Client: My target is the ribonuclease P protein component from Tepidimonas, and I have an 87-residue minibinder for it.

Target: MVRARPVPPSSPTLTHARVQPLRRRAQFEAVLASPPMVQTAHFALHGRLWSADDAAWRATFGAPGPWLGLVVPRRWARRAVTRNAIKRQVRAVAALHPPPAGAWVVRLKRAWPTSEFPSATSAPLRRAVRAELLQLLAQRLPQRLTAHRAQEPAC

Starting design: MSEFFRKEFSELMKEFFKENPDVLDKLMSSDAESPEEIVKEFIELIEESGGDEELLEAIESAVKNGLGNAVYNVVSVAFLIEEGDYD

The predicted pose of the binder on its target:
Amino acid sequence: MVRARPVPPSSPTLTHARVQPLRRRAQFEAVLASPPMVQTAHFALHGRLWSADDAAWRATFGAPGPWLGLVVPRRWARRAVTRNAIKRQVRAVAALHPPPAGAWVVRLKRAWPTSEFPSATSAPLRRAVRAELLQLLAQRLPQRLTAHRAQEPAC
Amino acid sequence: MSEFFRKEFSELMKEFFKENPDVLDKLMSSDAESPEEIVKEFIELIEESGGDEELLEAIESAVKNGLGNAVYNVVSVAFLIEEGDYD
């Protein structure tokens, strides 16, 4: 059996960058210092776009990203299984619909009523969470960024 | 000067939220889209809770001196990042 030669790695480009986790409290603070860029009924998305002109970026975040942090407070999701299910959904949707280079935080801001969603892993809850995250990341964020770009003067 | 405001103001807010946890819940679930909206909402909630005069004076003085974004930044740190809630 002929052993295949390893292919040398290509130089990384921004088009090959995967969503990376925020790690430090100071990074979360830096992103949350701006109000939400877009929201849904239960989620807020905070973001700080990467710019080469941002002199403080390297010290706070390092690479351009995209970086993603999750804030899923116990006050809105008391059970750990619920919080972990939501976090998995956020990571999955963000992998399918990555935000642009920058630093981003998805924050749960409201509980689902337990009278309607008694199980943390019920199919109705999973569908509701997924639908809102698609609205947030695949619809509202791109629409906001397109509107923002249309307001800027042409070069 | 901004560092002294942030530290002293943060302590006033922590004490206020400890005694008024319903106000914290309302701010954490706010639909506000700007720092100005959050600060206005916070002022209204403080007044509704019986009016913490020292905190109200600190916020109003900061806004008058163009420090509304600093008020928002301290509020966001106080309510958005609790130990164990982020990763």

How does it sit?

Consultant: All structures and binding effects here are computed, not measured. From the binder's helix 2 and the following loop, D25 forms a salt bridge with target R75, and D31 with target K109 and R110. On helix 5, Y72 lies against target A33, S34 and P35, L80 against target L32 and R107, and E82 pairs with target R75. In the tail, Y86 rests on target R25 and F28, while D85 pairs with target R74, and D87 with target K87 and R91.

Client: What does the mutant A32R+V77I do?

Consultant: Computed binding stays about level, so the starting design remains the incumbent. Binder residue 32 hydrogen-bonds to target Q39 through its backbone, which arginine preserves. Isoleucine, a slightly larger valine, still leans on target E29.

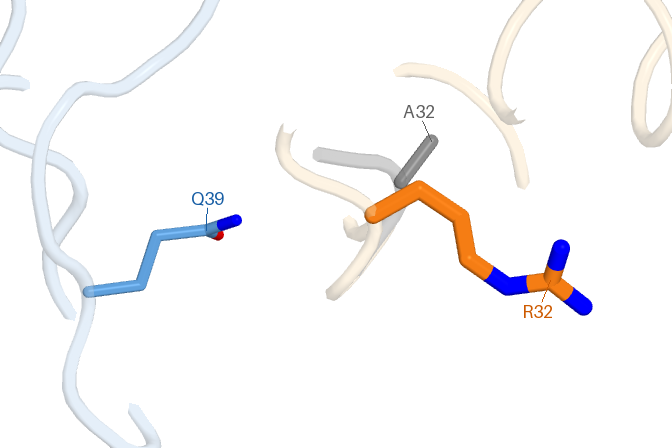
A32R is shown with target Q39, with the old side chain gray, the new one orange and target residues blue. These views use one predicted model apiece and draw its polar contacts as dashes; only those that persist from model to model count as bonds in the text.

Client: And N73I+E82L?

Consultant: The pair is predicted to be harmless, with no gain to keep. I73 settles against target A33, which asparagine only grazes, while L82 gives up the salt bridge to target R75. The effects may cancel, or both may be small.

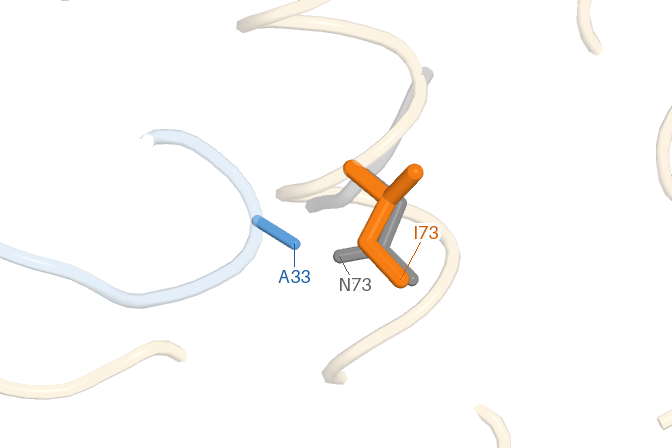
N73I is shown with target A33.

Client: What about S34W?

Consultant: The modelled interface deteriorates sharply, leaving no reliable pose. Binder S34 only brushes target P35, but it directly precedes helix 3, where a small hydroxyl side chain can cap the helix. Tryptophan may remove that cap or crowd the loop.

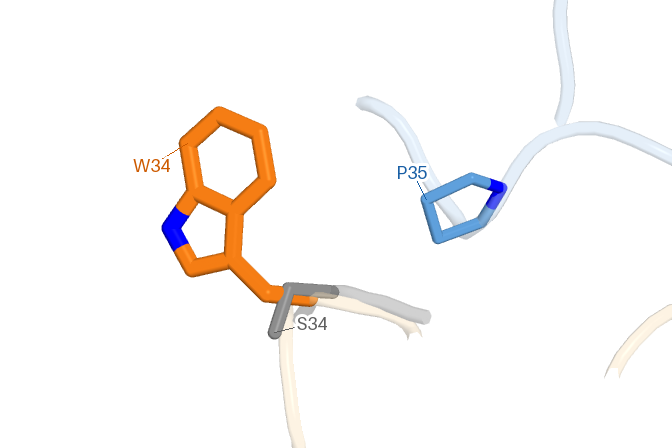
S34W is overlaid on the earlier pose beside target P35.

Client: How does D31Q+L80D fare?

Consultant: Computed binding goes far down, and the binder's placement becomes uncertain. Glutamine lacks the charge that pairs with target K109 and R110, and aspartate puts a charge where leucine covers the nonpolar target L32. Either could be responsible.

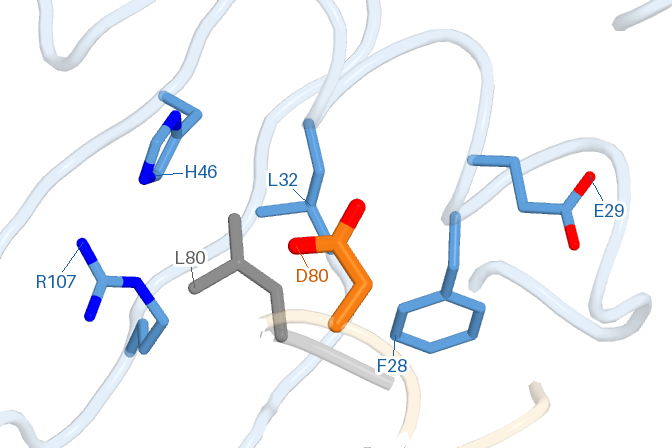
L80D is overlaid on the earlier pose among target F28, E29, L32, H46 and R107.

Client: And L24Q?

Consultant: The modelled interaction is essentially unchanged, and the incumbent stays. Both side chains hardly reach target R75, so this helix 2 position seems to contribute little directly. The hydrogen bond from binder A32 to target Q39 disappears without evident cost.

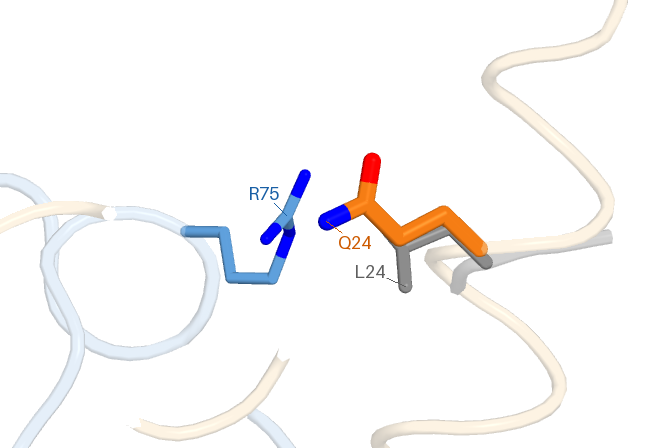
L24Q is shown with target R75.

Client: What happens with E33D+Y86V?

Consultant: The modelled interaction gets weaker. Binder residue 33 stays at the fringe of target P35 and Q39, while valine loses the tyrosine's packing on target R25 and F28. Binder D85 also loses contacts along target V72 to R74. The tail may loosen, though the shorter acid at 33 could matter too.

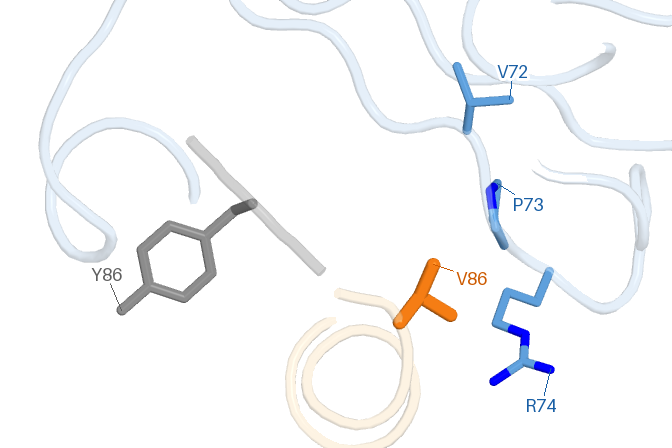
Y86V is shown near target V72, P73 and R74, with the old binder laid onto the new pose.

Client: What about D31T+Y72M?

Consultant: This pair is predicted to be very harmful, with no dependable pose. Threonine cannot form salt bridges with target K109 and R110. Methionine lacks the ring that lies on target A33 to P35 and the hydroxyl that can bond to the backbone there. I cannot separate the two effects.

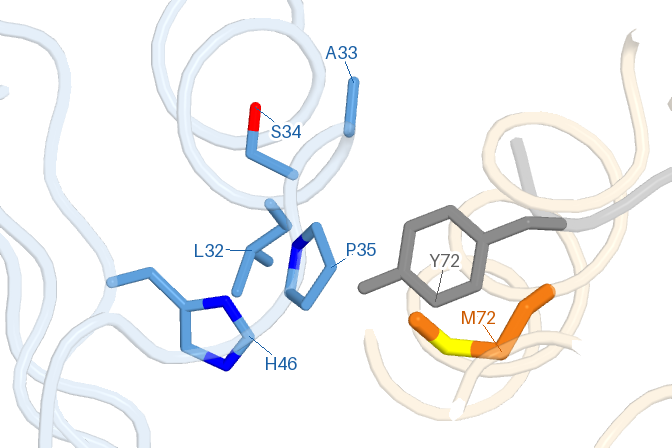
Y72M is shown with target L32, A33, S34, P35 and H46.

Client: And L24F+A32I?

Consultant: Computed binding goes down steeply, and no trustworthy arrangement emerges. The old contacts don't explain it, since binder L24 is peripheral and A32 bonds to target Q39 by its backbone. These positions accept glutamine and arginine respectively, so a rigid ring or branched side chain may fit poorly.

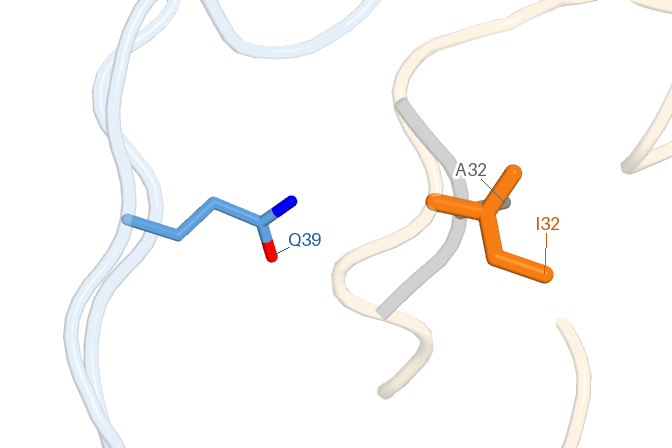
A32I is overlaid on the earlier pose beside target Q39.

Client: How about D85H+D87N?

Consultant: The modelled interface deteriorates badly. H85 still hydrogen-bonds to target R74, and N87 to the backbone of target L70, but the salt bridges to target R74, K87 and R91 are gone. Removing both acids plausibly suits this basic patch poorly.

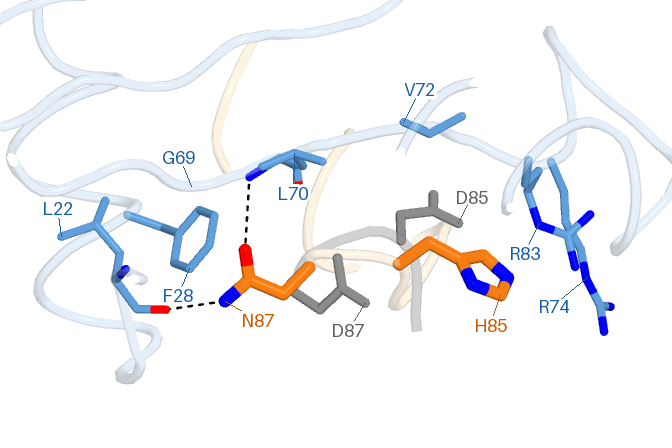
D87N and D85H are shown with target L22, F28, L70, V72, R74 and R83.

Client: And P35E+Y72A?

Consultant: The modelled interaction gets much weaker, with no credible pose. Binder P35, at the start of helix 3, and binder Y72 both rest on target P35. The changes remove both rings, probably stripping the cover from that nonpolar spot.

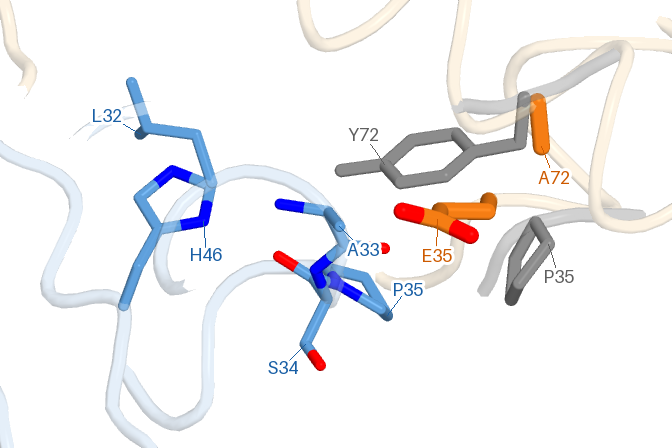
Y72A and P35E are overlaid on the earlier pose near target L32, A33, S34, P35 and H46.

Client: What does S34T+V77K do?

Consultant: Computed binding goes up, and this mutant becomes the incumbent. Threonine keeps a hydroxyl suited to capping and still only skims target P35. K77 lies on target E29 as valine does, adding a complementary charge, though no salt bridge appears. Binder S29 gains a hydrogen bond to the backbone of target K109. Neither change can take the credit alone.

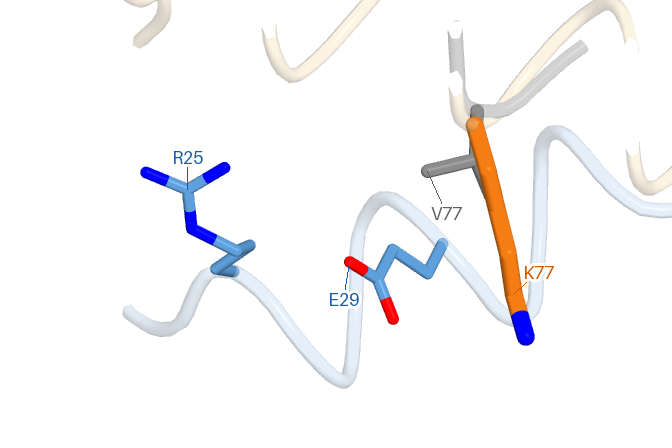
V77K is shown with target R25 and E29.

Client: And D85I on top of that?

Consultant: It is predicted to be helpful, and is carried forward. In the design it replaces, binder D85 has become only loosely associated with target R74, R83 and K87. Isoleucine packs against target F28, so it apparently trades an underused charge for a nonpolar contact.

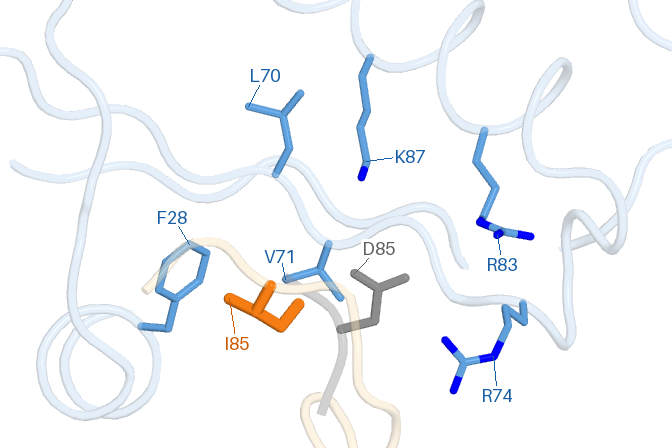
D85I is shown with target F28, L70, V71, R74, R83 and K87.

Client: What about D31Q+T34V?

Consultant: The modelled interface deteriorates severely, and the pose is unresolved. Glutamine removes the charge facing target K109 and R110, while valine keeps threonine's shape without its hydroxyl. Every mutant lacking binder D31 fares badly, although each carries a second change.

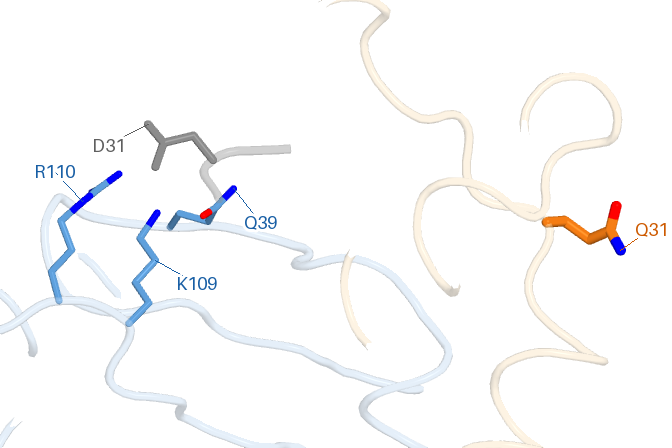
D31Q is overlaid on the earlier pose with target Q39, K109 and R110.

Client: And E33G?

Consultant: Computed binding goes down a long way. Direct contacts don't account for it, as both residues merely skirt target P35, P36 and Q39. Glycine may make the binder loop carrying D31 too flexible, or the lost negative charge may matter against this basic target.

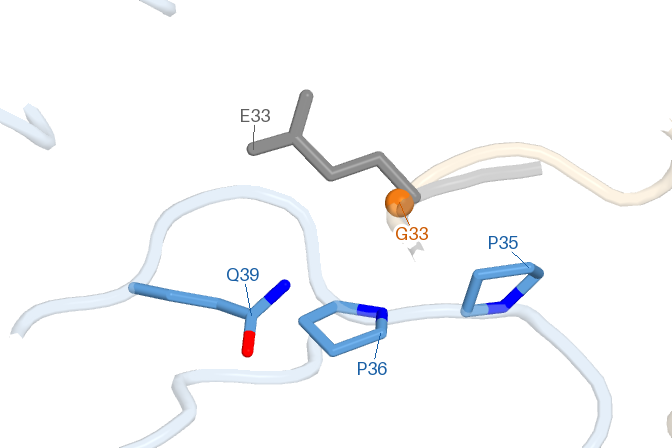
E33G is shown with target P35, P36 and Q39.

Client: How does V63A+I85E fare?

Consultant: The modelled interaction gets stronger, making this the new incumbent. Binder position 63, on helix 4, has no lasting target contact either way. E85 gives up target F28 and sits loosely near target V71 and R83, while binder E33 gains a hydrogen bond to the backbone of target Q39. Added negative charge or altered packing within the binder might help, but the cause is unclear.

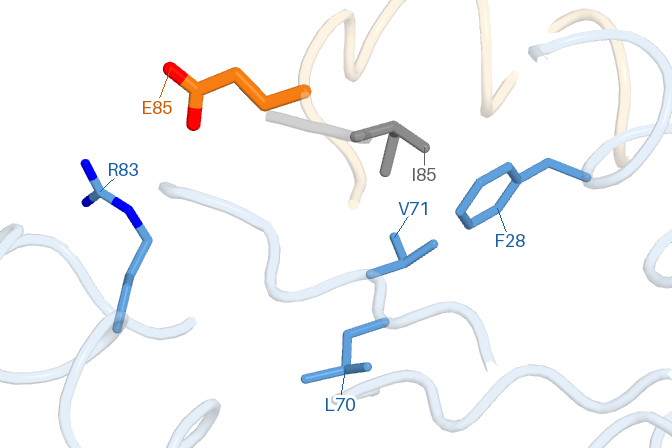
I85E is shown with target F28, L70, V71 and R83.

Client: What about S76M?

Consultant: It is predicted to be strongly harmful. Binder S76, on helix 5, both touches target L32 and hydrogen-bonds to its backbone, whereas methionine only touches it. Binder Y72 also loses target H46, and L80 loses target F28, suggesting that the longer side chain displaces the helix.

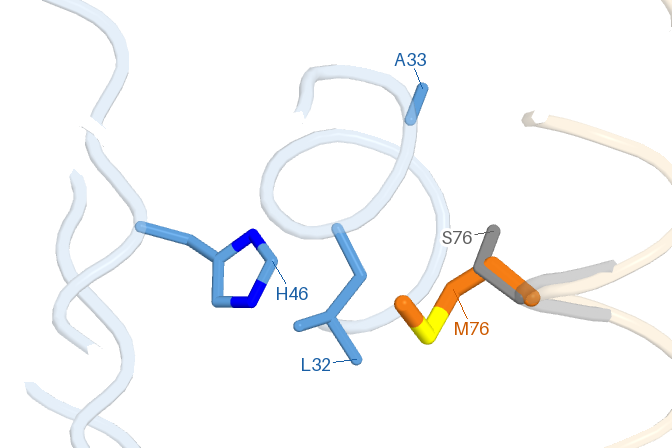
S76M is shown with target L32, A33 and H46.

Client: And E85I+Y86Q?

Consultant: Computed binding holds roughly steady, so the incumbent stands. I85 takes over the packing on target R25 and F28 that Q86 abandons, which may compensate. Binder D87 loses its contacts with target L70 and K87 without a net penalty.

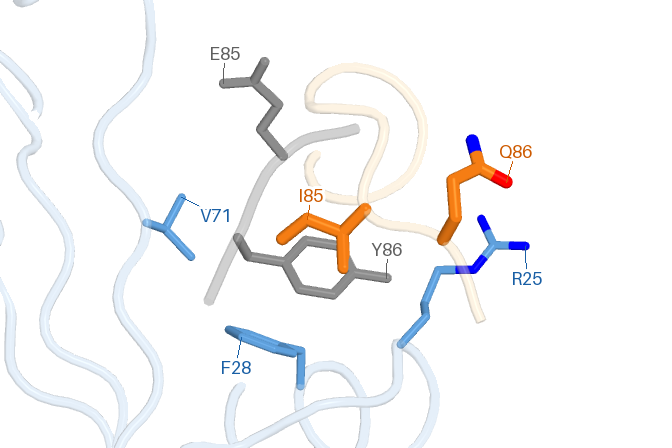
Y86Q and E85I are shown with target R25, F28 and V71, with the old binder laid onto the new pose.

Client: Which design comes out best?

Consultant: The one with S34T+V63A+V77K+D85E relative to the start. Its computed binding is far higher, and its interface is confidently predicted.

Final design: MSEFFRKEFSELMKEFFKENPDVLDKLMSSDAETPEEIVKEFIELIEESGGDEELLEAIESAAKNGLGNAVYNVVSKAFLIEEGEYD

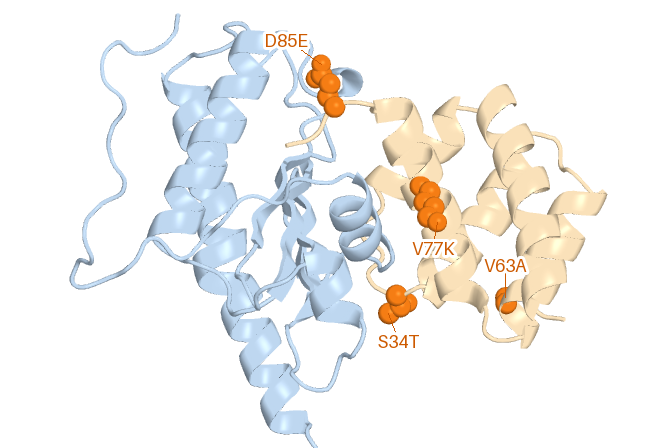
The whole final complex is shown with the target pale blue, the binder pale orange and the side chains differing from the start as orange spheres.

Client: So what does this target want from a binder?

Consultant: The predictions favor acids facing its basic patches: binder D31 at target K109 and R110, D25 and E83 at target R75, and D87 at target K87 and R91. They also favor cover for the surface from target F28 to P35, supplied by binder P35, Y72 and L80, with a small hydrogen-bonding serine at 76. Something should rest on target R25 and F28, either binder Y86 or perhaps isoleucine at 85.

In the binder's loop, they favor glutamate at 33 and serine or threonine at 34. Lysine at 77 suits target E29, and 85 accepts nonpolar or acidic side chains.

The clearest things to avoid in the binder are tryptophan at 34, glycine at 33 and methionine at 76. Paired changes also argue, less directly, against neutralizing D31, replacing Y72, putting a charge at 80, combining F24 with I32, or removing both tail acids together.